Substitutions in a minibinder against a NucS domain protein

The target is the endonuclease NucS C-terminal domain-containing protein, possibly a single domain of it.

Target sequence: MTKTILSEEQKAQVVNFIKTKPEMNSKEIANILNYPVECVRSLKSHVTMGTYDKVIIDDDSEIDYEISLSMEKDLQTFLLNDLTQIEPGLKLVEKGKEYQIEVGRIDILAKDKNDEYVIIELKAGKAKDDALGQILGYMGFVSEALANGKPVRGYIIANDFEERLKYAVKNVPNVMLKAYKVNFSFVDINRS

Starting binder sequence: MLYIVESKFEDTEFEMTVNAANDEGAIALVRVGQKRMLIAFGLYTKEKKKFKVKMKGKDYVLYA

Structure prediction before any mutation:
């Protein structure tokens, strides 16, 4: 486990290099900064066309939601392969994948080892405090409609969490935050 | 179970280590990782990208 994705500061460093030294090619920049050539090449292409500036400026456009939805689907597939990764004894309720209720669609509806309902809300990226309102609504509905008023627990699973959400769940003991992490490292190809 | 997954996108090779119950779960998490990489470097588009993947000695072609 070593290498991770370039941080926003690392990306800014590359972009600054591209803008201030336009004659320098991607390989030269990558060698100087010790970043992967393909990442630098892509950033250079996007900066030249102005595309990167729009994508990087914290834009939650509909375009970003398409890949987020696709990534949430893959994350759901991964979790459904073994729900015990979230909590030992967790089992999917019949038709619990994308379970439709009056107030929305629950990503994963499960039961714990005590046969009590557990709701799982997935976010591909950073979860914001609106996710708490969403899952609390689901929990209230399931408690009344399916659990005969018994308490219901929730997980918000995301890559990262807003600070406000982290503080908010401290006062909501039946909702837990769980992060998923994916790390990758680059491999040098020796052609000698 | 721990999977070491080699991926190649164009001229770039990278490794992912994923913990999954089985091959299907591992591939699903690999797909998440590929998409996160594309987002991080501003490479995602409507056109899916081709990744050549090797896992447990087997070759795969994944699109993300």
């Amino acid at each position: 486990m070593t290498k991770t994705i370039l941080s926003e500061e690392q990306k800014a460093q590359v972009v600054n290099f591209i803008k201030t030294k336009p004659e320098m090619n991607s390989k030269e920049i990558a060698n100087i900064l010790n970043y992967p050539v393909e990442c630098v090449r892509s950033l250079k292409s996007h900066v030249t066309m102005g595309t990167y500036d729009k994508v990087i400026i914290d834009d939650d456009s509909e375009i970003d939601y398409e890949i987020s939805l696709s990534m949430e689907k893959d994350l759901q597939t991964f979790l459904l392969n073994d729900l015990t990764q979230i909590e030992p004894g967790l089992k999917l309720v019949e038709k619990g994948k994308e379970y439709q209720i009056e107030v929305g669609r629950i990503d994963i509806l499960a039961k714990d080892k005590n046969d009590e309902y557990v709701i799982i809300e997935l976010k591909a990226g950073k979860a914001k405090d609106d996710a708490l309102g969403q899952i609390l609504g689901y929990m209230g509905f399931v408690s009344e409609a399916l659990a005969n008023g018994k308490p219901v627990r929730g997980y918000i699973i995301a890559n990262d969490f807003e600070e406000r959400l982290k503080y908010a769940v401290k006062n909501v003991p039946n909702v837990m935050l769980k992060a998923y992490k994916v790390n990758f490292s680059f491999v040098d190809i020796n052609r000698s | 179970m721990l999977y070491i997954v080699e991926s190649k996108f164009e001229d770039t090779e990278f490794e992912m280590t994923v913990n999954a119950a089985n091959d299907e779960g591992a591939i699903a998490l690999v797909r998440v990782g590929q998409k996160r990489m594309l987002i991080a470097f501003g490479l995602y588009t409507k056109e899916k990208k081709k990744f050549k993947v090797k896992m447990k000695g087997k070759d795969y072609v994944l699109y993300a």

All structures and binding outcomes described here come from computation, and none has been measured.

Variant 1. Binder Ala20, in the second strand, changes to Val, and predicted affinity is lower. In the parent sequence, the alanine methyl rests against target Phe78. The variant has no reliably modelled binding pose, so the valine's contacts are unknown. One possibility is that a branched side chain needs more room than this spot offers. The substitution is dropped.

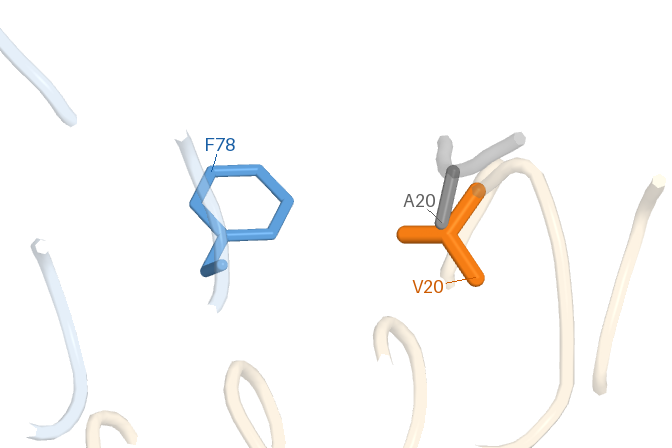
Ala20 to Val beside target Phe78, with the old side chain in gray, the new one in orange and target residues in blue. Each close-up shows one of several predicted models, with close polar atoms joined by dashes; the text follows the consensus of the predictions, so the two can differ.

Variant 2. Binder Glu10 changes to Arg in a loop, and Lys35 to Tyr in the first helix. Predicted affinity is about the same. Glu10 lies near the like charge of target Glu38, whereas Arg10 hydrogen bonds to the backbone of target Ile32 and Leu33 and touches Asn34. Lys35 lies along target Ile67, Ser70 and Met71, with a hydrogen bond to Ser70 and a salt bridge to Asp74. Tyr35 still touches Ser70 and Met71 but reaches Asp74 through a neutral hydrogen bond. The binder shifts, gaining a salt bridge from its Arg36 to target Asp60 and losing some packing on target Ile63, Ile67 and Val187. Gains and losses may cancel, and neither substitution is kept.

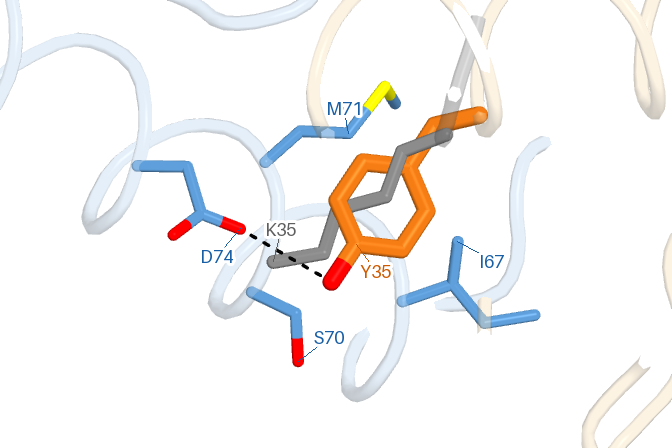
Lys35 to Tyr, with target Ile67, Ser70, Met71 and Asp74.

Variant 3. With binder loop residue Leu43 changed to His, the design is predicted to bind about as well as before. The leucine only grazes target Ser42, and the histidine finds no lasting partner. In a shifted pose, binder Met16 gains target Val182, while binder Ala20 loses target Phe78 and binder Tyr44 loses target Ile63. Position 43 seems to contribute little directly, and the parent sequence stands.

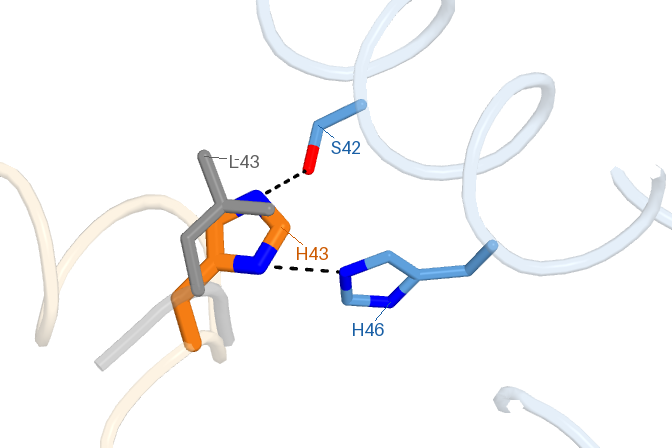
Leu43 to His, near target Ser42 and His46.

Variant 4. Binder Ala40 to Asp, toward the end of the first helix, leaves predicted affinity essentially unchanged. The alanine makes only marginal contact with target Lys11. Asp40 hydrogen bonds to that lysine through its backbone, but its carboxylate forms no salt bridge. Elsewhere, the hydrogen bond from binder Arg36 to target Asn159 disappears. Trading one polar contact for another may explain the even result. Ala40 stays for now.

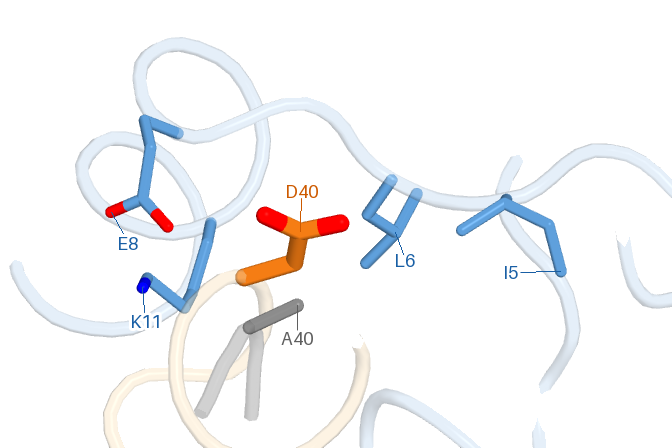
Ala40 to Asp, with target Ile5, Leu6, Glu8 and Lys11.

Variant 5. Binder Glu10 changes to Gln and Val32 to Phe, and the variant is predicted to bind worse. No dependable pose emerges. Glutamine would remove the charge repulsion with target Glu38, which seems unlikely to hurt. Val32, in the first helix, is nestled against target Asp74, Leu75 and Tyr180, where a phenyl ring could be too large. Crowding there is the more plausible cause, although the two substitutions are not tested apart. Both are discarded.

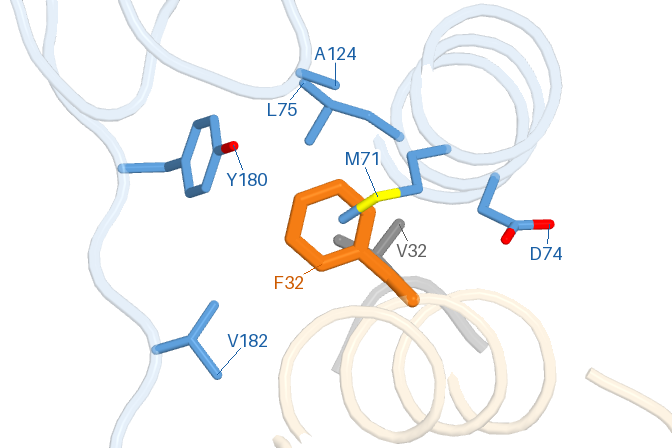
Val32 to Phe, among target Met71, Asp74, Leu75, Ala124, Tyr180 and Val182.

Variant 6. Binder Phe9 to Leu, in the first strand, makes no appreciable difference to predicted affinity. The ring just brushes target Glu38, and the leucine has no persistent contact, so there is apparently little to lose here. Farther away, binder Ile39 picks up target Ile63 while binder Ala20 leaves target Phe78. The parent sequence is retained.

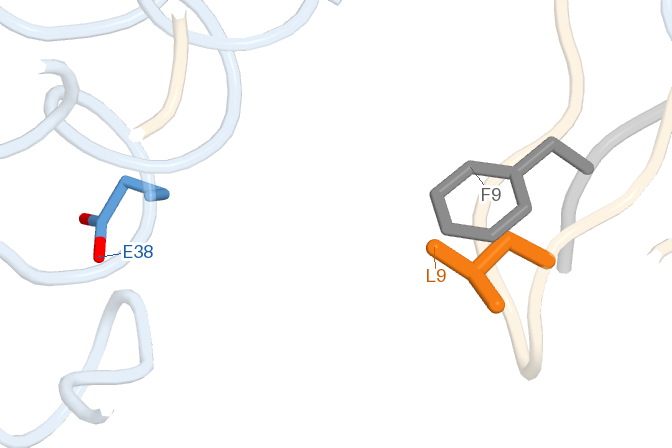
Phe9 to Leu, near target Glu38.

Variant 7. Binder Lys35 changes to Ser, and predicted affinity is higher. Serine touches only target Met71, giving up the lysine's contacts with Ile67 and Ser70 and its salt bridge to Asp74. The binder settles into a new position, where its Tyr44 meets target Met71 and its Lys48 hydrogen bonds to target Ser70. Binder Glu15 and Ile39 lose their packing on target Val187 and Ile67, respectively. The direct contacts do not explain the gain. A short side chain may let the helix sit more comfortably than lysine or the bulky tyrosine of variant 2 allows. This variant becomes the parent sequence.

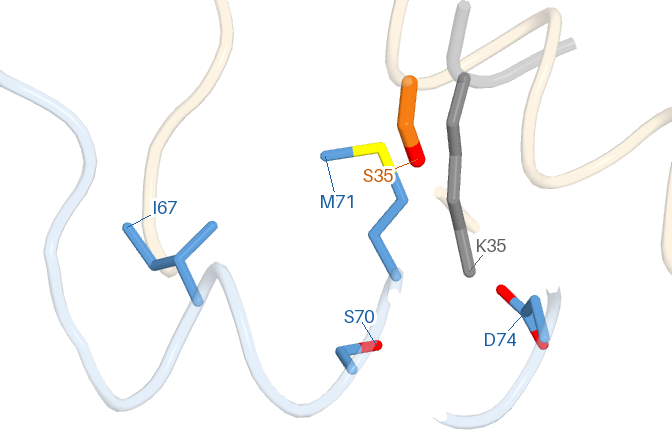
Lys35 to Ser, with target Ile67, Ser70, Met71 and Asp74.

Variant 8. Binder Gly25 changes to Leu in the first helix, and Gly42 to Glu in the loop that follows it. Predicted affinity is much lower, and the binder can no longer be placed with confidence. In the parent sequence, Gly25 skims target Phe78 and Asn81, while Gly42 has no consistent partner. Leucine may collide with the target helix, and glutamate may disfavor a loop shape that glycine permits. This pair alone cannot separate those effects, and neither substitution goes forward.

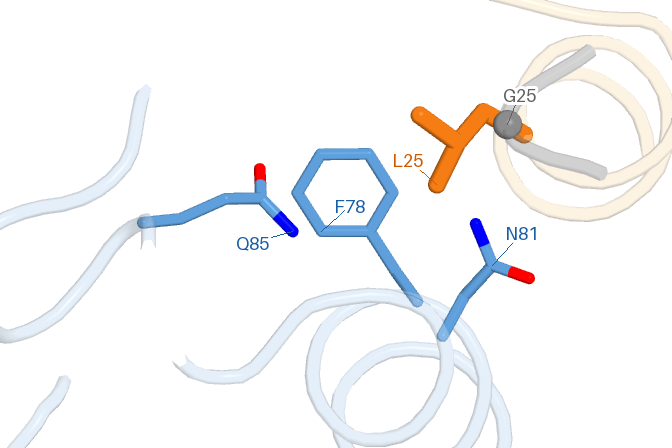
Gly25 to Leu, facing target Phe78, Asn81 and Gln85.

Variant 9. Binder Gly25 to His, on its own, is predicted to bind far worse. Again there is no trustworthy pose from which to read new contacts. A large side chain at position 25 is therefore enough to do the damage, which suggests that leucine contributes in variant 8. Glycine's faint contact with target Phe78 and Asn81 probably reflects a close approach with no space to spare. Gly25 is kept.

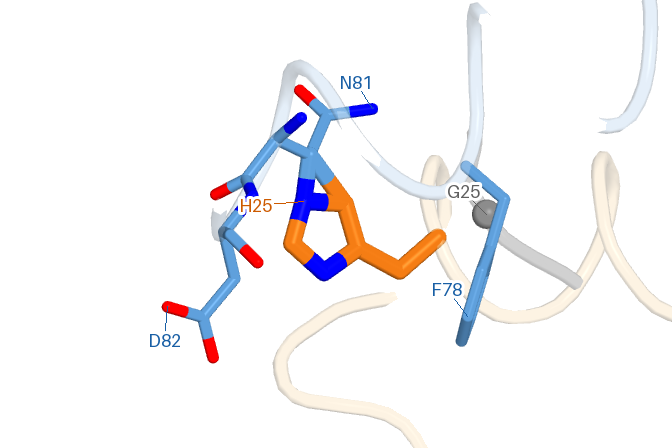
Gly25 to His, facing target Phe78, Asn81 and Asp82.

Variant 10. In the binder's first helix, Gly33 changes to Tyr and Arg36 to Leu. Predicted affinity is far lower. Gly33 lies just within reach of target Val182. Arg36 rests against target Met71 and Asn159 and hydrogen bonds to Asn159 and the backbone of Ala124. A leucine side chain cannot make those bonds, and tyrosine may not fit where glycine sits. With the variant's pose unresolved, either or both could be responsible. The parent sequence stays as it is.

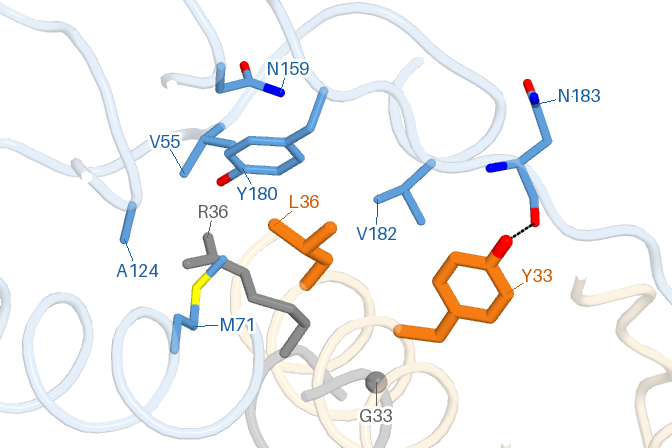
Gly33 to Tyr and Arg36 to Leu, with target Val55, Met71, Ala124, Asn159, Tyr180, Val182 and Asn183.

Variant 11. Binder Leu29, in the first helix, changes to Phe, and the design is predicted to bind better. In the parent sequence the leucine reaches only target Phe78. The phenylalanine spans Phe78, Tyr180 and Val182, and its broad ring probably fills this aromatic, nonpolar patch more completely. As the pose adjusts, the backbone of binder Asn19 hydrogen bonds to target Gln85, and binder Phe41 meets target Leu43. Phe29 joins Ser35 in the new parent sequence.

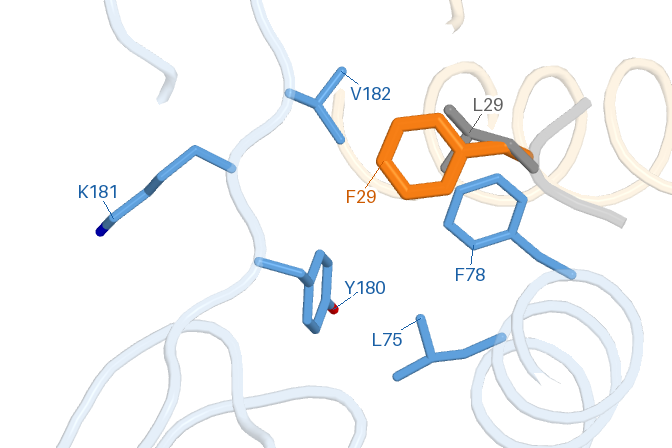
Leu29 to Phe, among target Leu75, Phe78, Tyr180, Lys181 and Val182.

Variant 12. The binder's helix neighbors Arg31 and Val32 change to Lys and Asn, respectively. The variant is predicted to bind much worse and yields no convincing complex. Arg31 forms a salt bridge with target Asp74, which lysine could in principle preserve. Asparagine, however, would put a polar amide where valine lies against target Leu75 and Tyr180. Together with variant 5, this suggests that position 32 needs a compact nonpolar side chain, though neither variant changes it alone. Both substitutions are set aside.

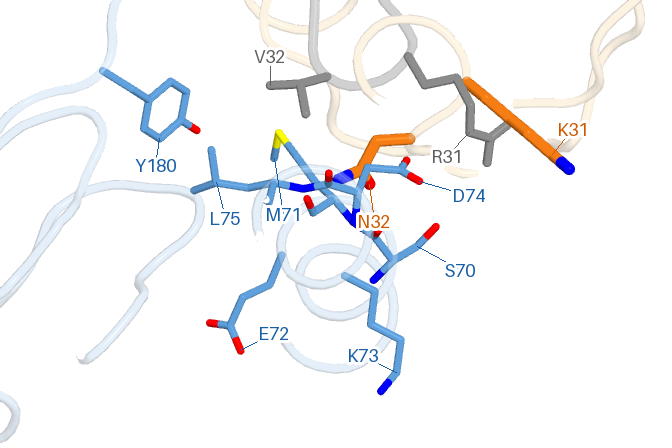
Arg31 to Lys and Val32 to Asn, laid onto the parent's pose, with target Ser70, Met71, Asp74, Leu75 and Tyr180.

Variant 13. Predicted affinity holds roughly steady when binder loop residue Lys48 changes to Gln. The hydrogen bond to target Ser70 goes, and glutamine makes no regular contact in its place. Elsewhere, binder Glu13 gains contact with target Ile189. The lost bond seems to be worth little, perhaps because water competes for it, so it is unlikely to account for the gain in variant 7. The substitution is not adopted.

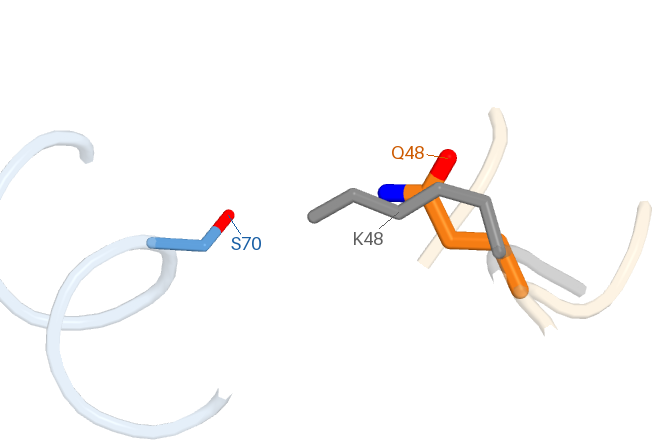
Lys48 to Gln, beside target Ser70.

Variant 14. Binder Phe29 changes to Met and Arg36 to His, and predicted affinity is lower. Methionine keeps target Phe78 but loses Tyr180 and Val182, much like the earlier leucine. Histidine still touches target Met71 and Asn159, and it now contacts and hydrogen bonds to Tyr180. It lacks the arginine's salt bridge to target Asp60, its contact with Val182 and its hydrogen bonds to Asn159 and the Ala124 backbone. The pose also moves, separating binder Phe41 from target Leu43. Both substitutions plausibly cost something, in unknown shares, and neither is retained.

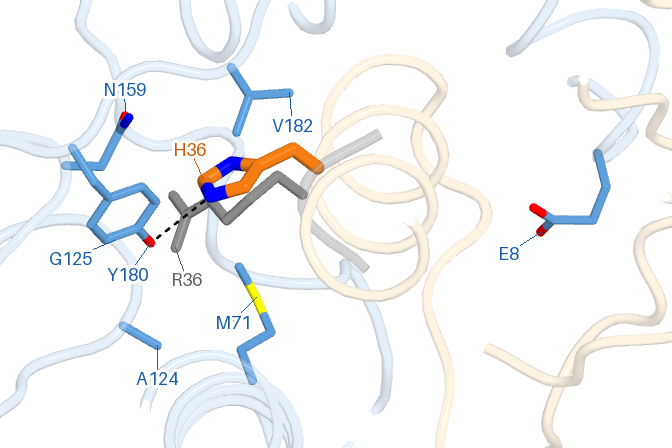
Arg36 to His, with target Glu8, Met71, Ala124, Gly125, Asn159, Tyr180 and Val182.

Variant 15. Binder Glu13 changes to Gln in the second strand, and Ala40 to Leu in the first helix. This variant is predicted to bind better. Gln13 keeps the backbone pairing and packing with target Val187 and adds contact with Ile189. Where alanine hardly reaches target Lys11, Leu40 lies against it and hydrogen bonds to it through the backbone. Binder Met16 also gains target Val182. Aspartate makes that backbone bond in variant 4 without a net benefit, so leucine's packing, perhaps along the lysine's hydrocarbon stem, may matter more. The credit cannot be divided between the substitutions, and both are carried forward.

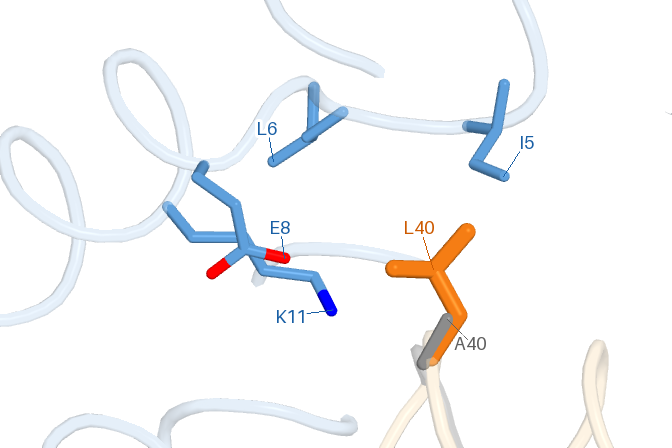
Ala40 to Leu, with the old binder laid onto the new pose, near target Ile5, Leu6, Glu8 and Lys11.

Variant 15 is the best design overall, carrying Glu13 to Gln, Leu29 to Phe, Lys35 to Ser and Ala40 to Leu. Its predicted affinity is far higher than that of the starting binder, and its interface is modelled with confidence.

Final binder sequence: MLYIVESKFEDTQFEMTVNAANDEGAIAFVRVGQSRMLILFGLYTKEKKKFKVKMKGKDYVLYA

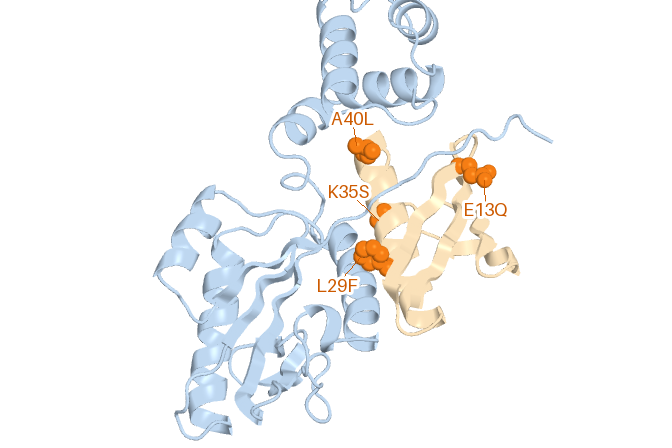
The whole final complex, with the target in pale blue, the binder in pale orange and the side chains that differ from the start as orange spheres.

Against this target, the predictions favor a binder that combines strand pairing with a closely fitted helix. Binder Gln13 and Glu15 pair through their backbones with target Val187 and Ser185, while binder Phe14, Met16 and Met37 cover target Phe184. In the helix, the best supported choices are an aromatic ring at position 29, spanning target Phe78, Tyr180 and Val182, and a small serine at 35, beside target Met71. With less certainty, since they change only in pairs, the predictions favor valine at 32 against target Leu75 and Tyr180, arginine at 31 for target Asp74, arginine at 36 for target Asp60, Ala124 and Asn159, and leucine at 40 against target Lys11, alongside Gln13.

The predictions argue against added bulk at binder Ala20 and Gly25, and possibly at Gly33. Large or polar side chains at 32 and shorter ones at 36 also look unfavorable. Binder positions 9, 43 and 48 tolerate the substitutions tried, with no predicted gain. Overall, a snug fit and well placed nonpolar surface appear to count for more than extra polar contacts at the edge of the interface.